# A nanobody against a DUF3168 domain-containing protein

The nanobody covers a surface of this DUF3168 domain-containing protein where several strands and their neighboring loops meet a helix. Exposed hydrophobic side chains lie there among charged ones. All structures here are computational models, and every binding outcome is a prediction drawn from them rather than a measurement.

Target sequence: MNQITTQLNRIIARLKLNEKLSKVKFIREHGNHSAEVNLTEFLAVVAVTDTSLSKKFVGDYLSPTVKGERFVAKVQIFVYAPSSENGNGLSEVTCEILQGLKKADTEKIIYDTSVSAIDFDNDMNAIYRKVEFTMEFCLCEEV

Starting nanobody: EVQLVESGGGLVQAGGSLRLSCVASGIAYGLVAMAWYRQPPGNERDWVATIVYDKLLYADSVKGRFTVSRDNAKNTLYLQMNSLEPEDTATYYCWDFWNRIWGQGTLVTVSS

Here is the predicted structure of the unmutated complex.
């Protein structure tokens, strides 16, 4: 079971419960998405960019028979505005995502959240903002 | 500085129930990986239960009787203990795996 995917999917599912984000399409990055050249809705592309061991702990027994290792992952959400709106609403949607991440993080595993300036993506033919954060998780295994 | 304070211990008759609380203060992160241990009089500390994210692990001796849970909004870990037996008599400690901090303990005495 992919622990990163599980934790991230739970956070994204909780974001989607926010009515203000109901018109935002969330997808995981699968490489080539240029086939959708003209966006008609807001698109949030979620990618994990780095995974590393937490320096505090390298392996620990969570029970006599289960060992856990604490990891951190860096996550990016690219928020694209639809072409038809000429970028209107990008900052508002990004703000709702930021607020939603706080509400979605009931386990308090997200930190170091930041938002980029507006930029242009030639492949998507759209302006975007990038929301970045660090997320922790445990890789747990029966031993 | 992280501190853990247990409460809810006391004297209870066999078959009874208690709910222990462990309140954390000074934490920068949520109560992500936590455990309950217990130390019976004159014995070493024994593992009771662990909660890590949404995984729950229990010692065989307490399965079906004890339930660990967490409320991160209140920075509190709970241990619900049902169907208590005299063998459950111990000082109960909460443990934070990531911060490696013990609480001071709360005494539970189960009389027959």

Residues are numbered sequentially along each chain, not by an antibody scheme. Substitutions are always in the binder, and each variant is compared with the working design, the best one so far.

## 1. G30W

G30 in CDR1 makes a backbone-to-backbone hydrogen bond with target K108. With tryptophan here, the nanobody is less likely to bind, by the model. W30 reaches target R10 and E107, but the backbone bond disappears, the pose shifts and binder K55 leaves target C140. The ring probably cannot fit without displacing the binder.

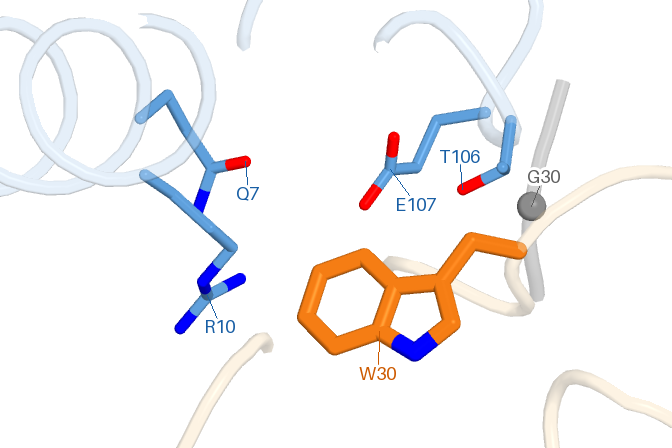
G30W near target R10 and E107, with the old binder laid onto the new pose; in close-ups the old side chain is gray, the new one orange and target residues blue. The close-ups each come from a single predicted structure, whose polar contacts are dashed; a bond that most other predictions lack is treated as absent in the text.

## 2. Y53T

Y53 in CDR2 lies against target I109, E136, F137 and C138, hydrogen-bonding to the backbone of the last two. Threonine is predicted to be tolerated, with no gain. It only grazes target Q7 and C138, while binder L57 picks up target S63 and binder N72 bonds to the backbone of target E107. These additions may offset the missing ring. Y53 stays.

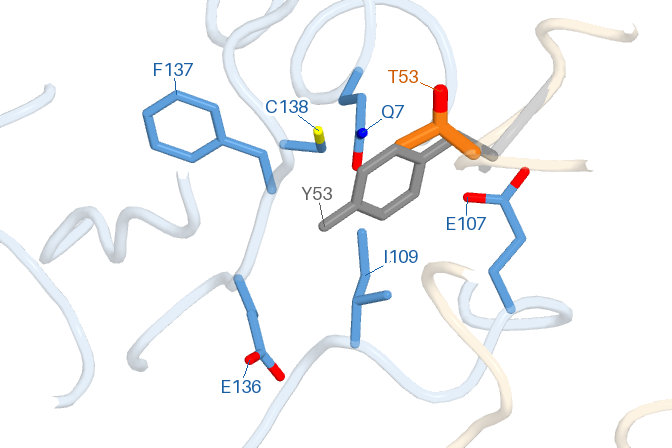
Y53T with target Q7, I109, E136, F137 and C138.

## 3. F97W

F97 in CDR3 rests on target L62. The calculation is about indifferent to tryptophan. W97 spreads across target F57, D60, L62, G68, E69 and C138, but the pose shifts and binder V52 and Y53 lose some packing. CDR3 seems to gain at the expense of CDR2, and F97 is retained.

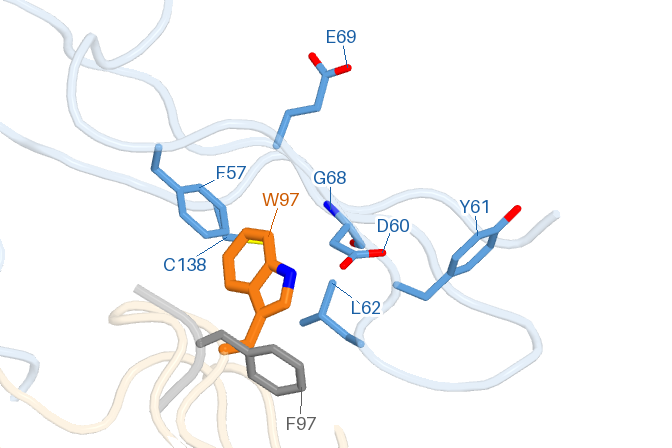
F97W with target F57, D60, L62, G68, E69 and C138.

## 4. D54F

D54 in CDR2 forms a salt bridge with R10 on the target helix. Phenylalanine is predicted to be advantageous and enters the working design. Its ring lies against target Q7, R10 and E107, and binder Y53 gains a hydrogen bond to target E136. An exposed salt bridge competes with water, so covering these long side chains with a flat ring is plausibly worth more.

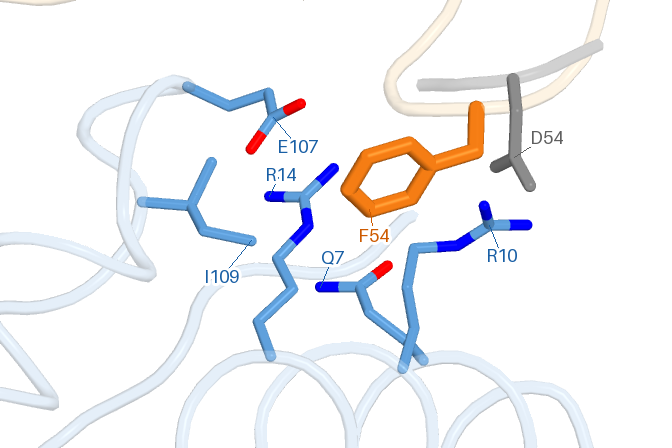
D54F with target Q7, R10 and E107.

## 5. Y53T

Now next to F54, Y53 covers target I109 and E136 through C138, with its hydrogen bond to E136. This time threonine is predicted to destabilize the complex severely. T53 keeps only target I109, and F54 trades target R10 and E107 for Q3 and F137. The tyrosine may hold F54 in place, which would explain why it was dispensable beside aspartate.

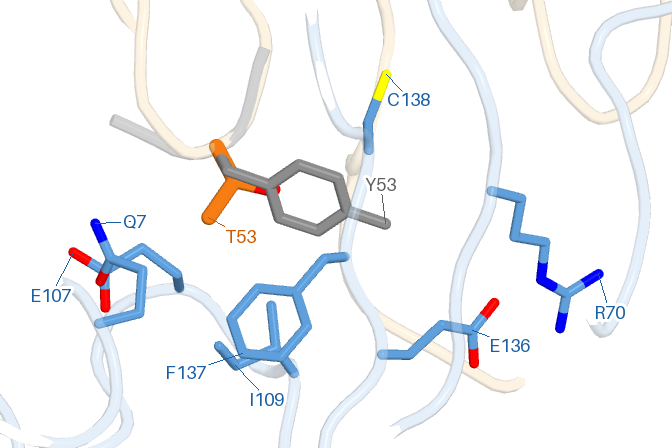
Y53T with target I109, E136, F137 and C138.

## 6. A33V+Y53N+F54E

A33 in CDR1 has no steady target contact, Y53 covers the target strand around F137, and F54 touches target Q7, R10 and E107. The calculation disfavors the combination. V33 reaches target L62 and C138, N53 bonds to the C138 backbone, and E54 restores a salt bridge to R10. Losing both rings probably outweighs these gains, though the individual effects cannot be separated.

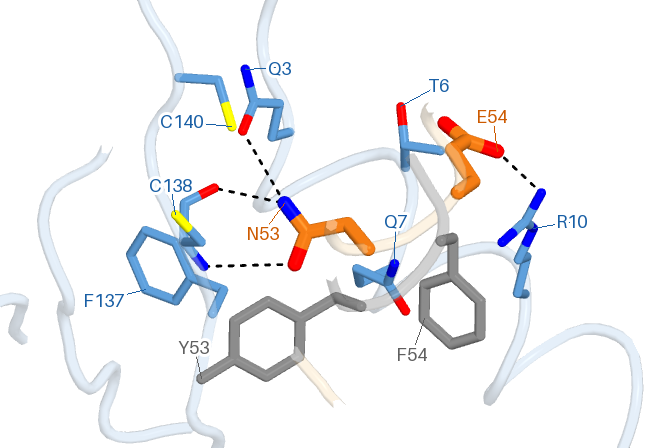
Y53N and F54E with target Q7, R10, F137 and C138.

## 7. G30E

In the working design, binder G30 only brushes target E107 and K108. Glutamate is predicted to be damaging. It leans on K108 without forming a salt bridge, and binder V32 loses target E107. Together with G30W, this suggests that the loop benefits from glycine's small size or backbone freedom.

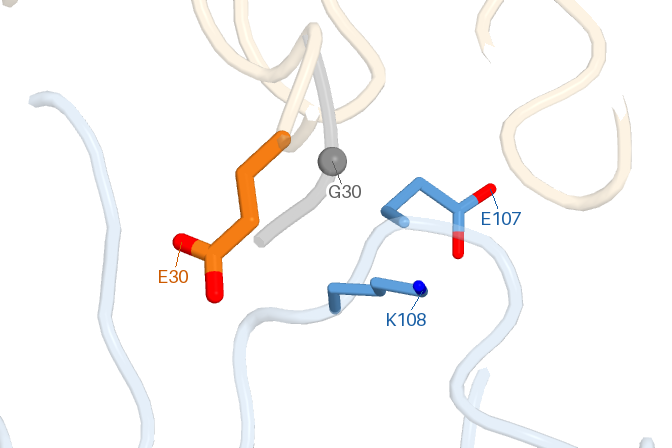
G30E with target E107 and K108.

## 8. F54I

Binder F54 spans target Q7, R10 and E107. Isoleucine makes binding less likely, by the model. I54 stays on the target helix, touching T6, Q7 and R10, but does not reach E107. Hydrophobicity alone seems insufficient where a ring can bridge helix and loop.

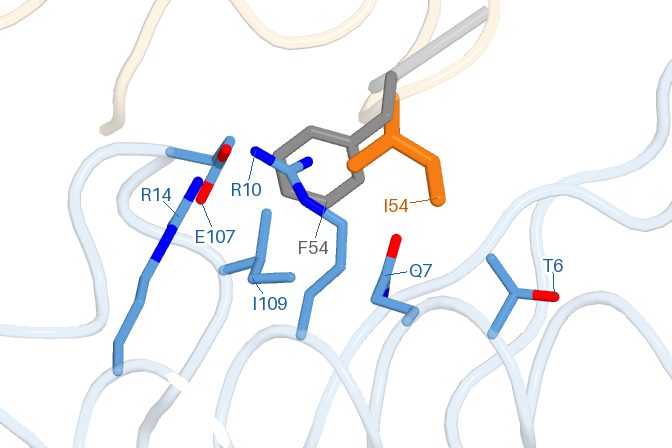
F54I with target T6, Q7, R10 and E107.

## 9. F97I

Binder F97 still rests on target L62. Isoleucine is predicted to stabilize the complex and is carried forward. I97 touches target D60 as well as L62, while binder W98 exchanges target F57 for C138. A compact side chain may let CDR3 settle better, although such small contact changes do not fully explain the gain.

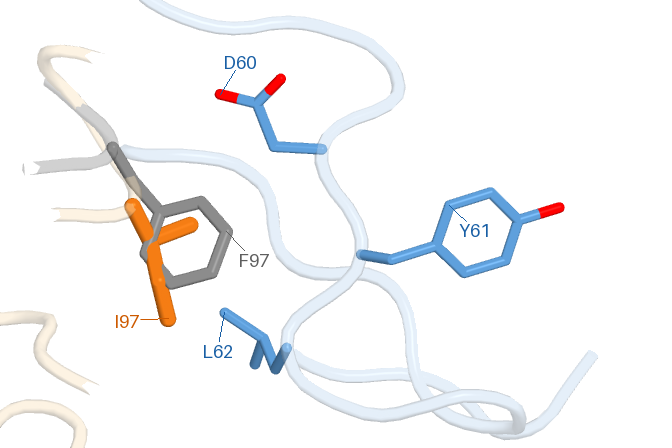
F97I with target D60, Y61 and L62.

## 10. V32N+A33W+K55I

In CDR1, V32 touches target E107 and A33 makes no lasting contact; K55 in CDR2 just grazes target M1. The calculation favors this set, and all three substitutions join the working design.

N32 hydrogen-bonds to the backbone of target E107. W33 covers target F57, G59, L62, G68, R70 and C138, and I55 meets Q3 and C138. Binder W47 gains a hydrogen bond to the target L62 backbone, and binder Y53 one to target R70, although binder I97 loses its packing against L62. Filling the space over the strands is a plausible benefit, but this variant alone cannot assign credit.

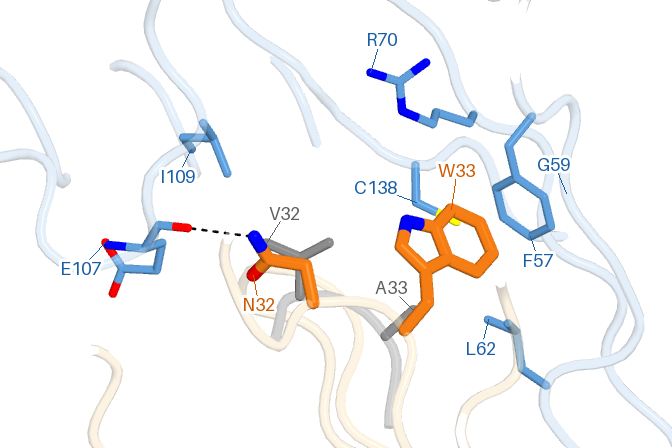
A33W and V32N with target F57, G59, L62, R70, E107 and C138.

## 11. W33V

Binder W33 fills the patch bounded by target F57, L62, R70 and C138. Shrinking it to valine is predicted to destabilize the complex. V33 scarcely reaches L62, the new hydrogen bonds from binder W47 and Y53 vanish, and binder I55 leaves target C138. The indole appears to support its neighbors as well as supplying contacts of its own.

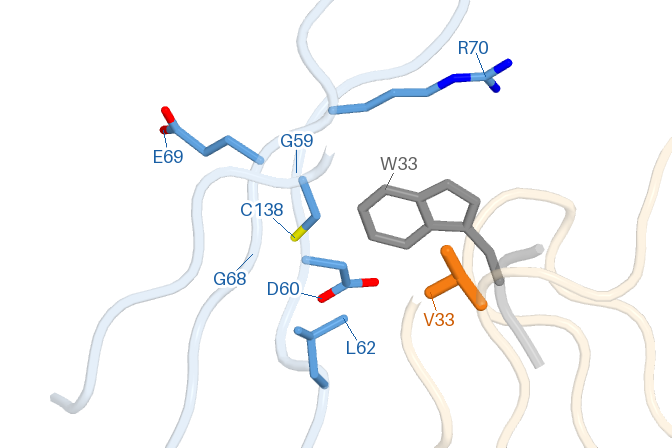
W33V with target G59, L62, G68, R70 and C138.

## 12. V52Y

V52 in CDR2 sits against target L62 and C138. With tyrosine, the nanobody is far less likely to bind, by the model. Y52 keeps both contacts and adds target C140, yet binder W47, Y53 and I55 lose the same interactions as with W33V. The larger ring probably crowds an already filled region.

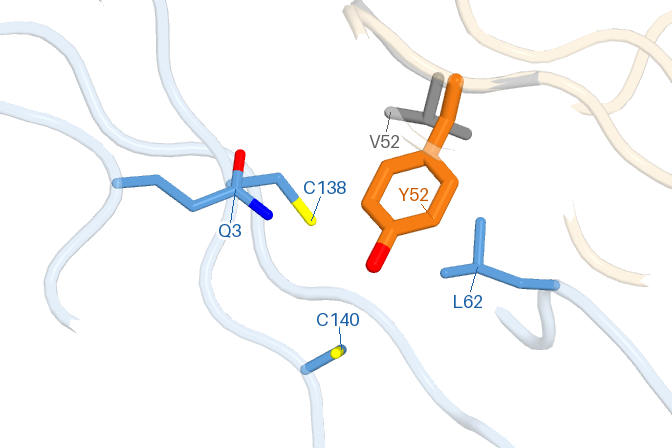
V52Y with target L62, C138 and C140.

## 13. Y53I+L57V+I97M

Binder Y53 hydrogen-bonds to target R70 and E136, L57 touches target L62 and V66, and I97 lightly contacts target F57 and D60 through L62. Together the substitutions are predicted to be damaging. I53 keeps much of the tyrosine's packing but loses target C138 and both hydrogen bonds. V57 only skims target S63, and M97 remains peripheral. The losses at binder positions 53 and 57 could each contribute.

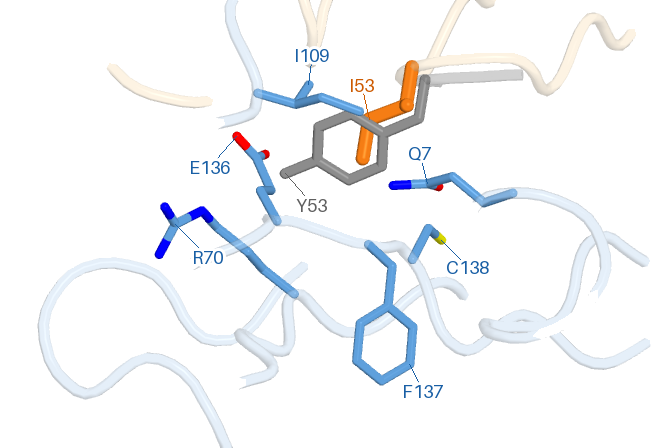
Y53I with target R70, I109, E136, F137 and C138.

## 14. V52L+Y53H+I55A

Binder V52, Y53 and I55 all touch target C138; V52 also meets target L62, Y53 bonds to R70 and E136, and I55 reaches Q3. This variant is strongly disfavored by the calculation. L52 retains the valine's partners. H53 bonds to target Q7 and E136 but loses R70 and C138, and A55 makes no steady contact. Thinner packing around C138 is a likely cause, though no single substitution can be blamed.

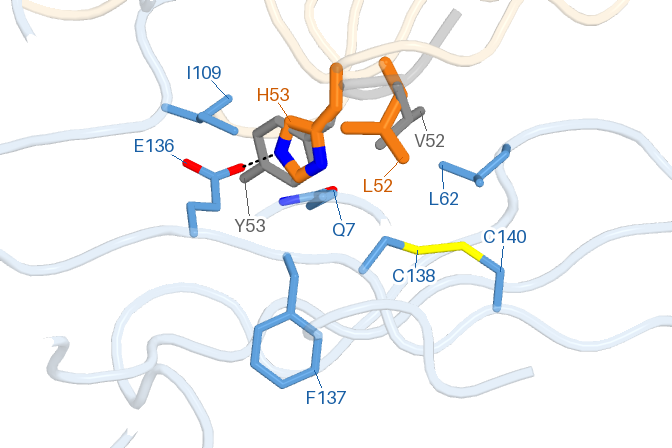
Y53H and V52L with target Q7, L62, E136, F137 and C138.

## 15. Y29R+T50K+Y53T

Y29 in CDR1 grazes target K108, T50 in CDR2 touches target L62 and bonds to its backbone, and Y53 links target R70 and E136. The predicted damage from this combination is large. R29 stays marginal, while K50 adds a bond to the target Y61 backbone. T53 bonds to target Q7 but loses the tyrosine's hydrogen bonds and its C138 contact, and binder W47 loses its bond to target L62. Y53T is a suspect, given variant 5, but the new positive charges may also matter.

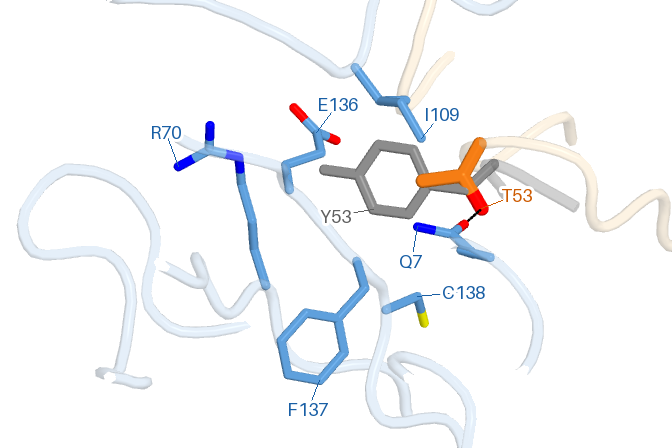
Y53T with target Q7, R70, I109, E136, F137 and C138.

## 16. W33K

Binder W33 covers target F57, G59, L62, G68, R70 and C138. Lysine is predicted to destabilize the complex greatly. K33 retains only F57, while binder Y53 loses target R70 and binder I55 loses C138. Like valine, lysine cannot fill the patch, and its charge is probably unwelcome among hydrophobic residues and near target R70.

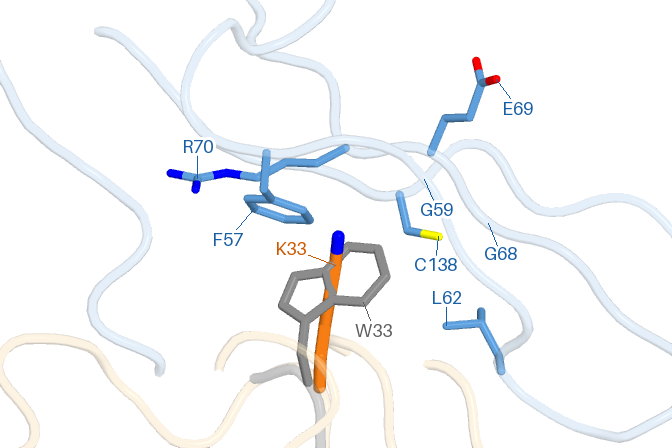
W33K with target F57, G59, L62, G68, R70 and C138.

## The resulting design

The best design is variant 10, which carries V32N+A33W+D54F+K55I+F97I. By the model, it is far more likely to bind than the starting nanobody, and its interface is predicted with confidence.

Final nanobody: EVQLVESGGGLVQAGGSLRLSCVASGIAYGLNWMAWYRQPPGNERDWVATIVYFILLYADSVKGRFTVSRDNAKNTLYLQMNSLEPEDTATYYCWDIWNRIWGQGTLVTVSS

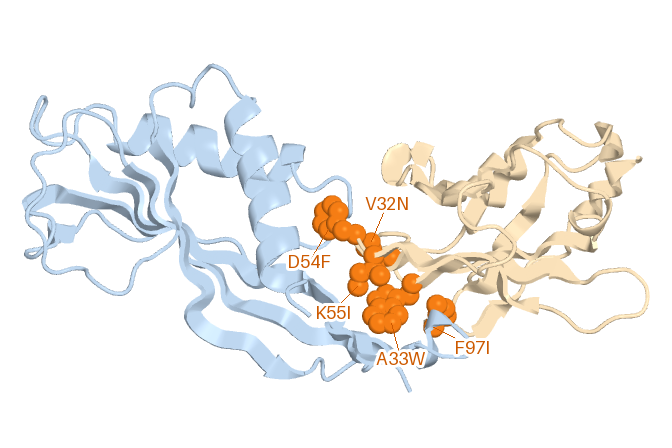
The final complex, with the target pale blue, the binder pale orange and side chains that differ from the start shown as orange spheres.

## What this target wants

The predictions favor close hydrophobic cover of target L62 and C138. Tryptophan at binder position 33 provides the broadest cover, flanked by a compact valine at 52 and by I55 and L57. Binder W47 and T50 hydrogen-bond to the target L62 backbone.

Toward the helix, they favor adjacent aromatics: tyrosine at binder position 53, bonding to target R70 and E136, and phenylalanine at 54, lying across target Q7, R10, R14 and E107. At the edges, glycine is preferred at binder position 30 and isoleucine at 97, while binder R100 pairs with target D60. Binder N32 and I55 fit their sites, but their individual benefit is untested.

The calculations argue against a large side chain at binder position 30, a bulky ring at 52, a small or positively charged residue in place of W33, and removing Y53 once F54 is present. Extra contacts are generally not favored when they come at the cost of those made by neighboring residues.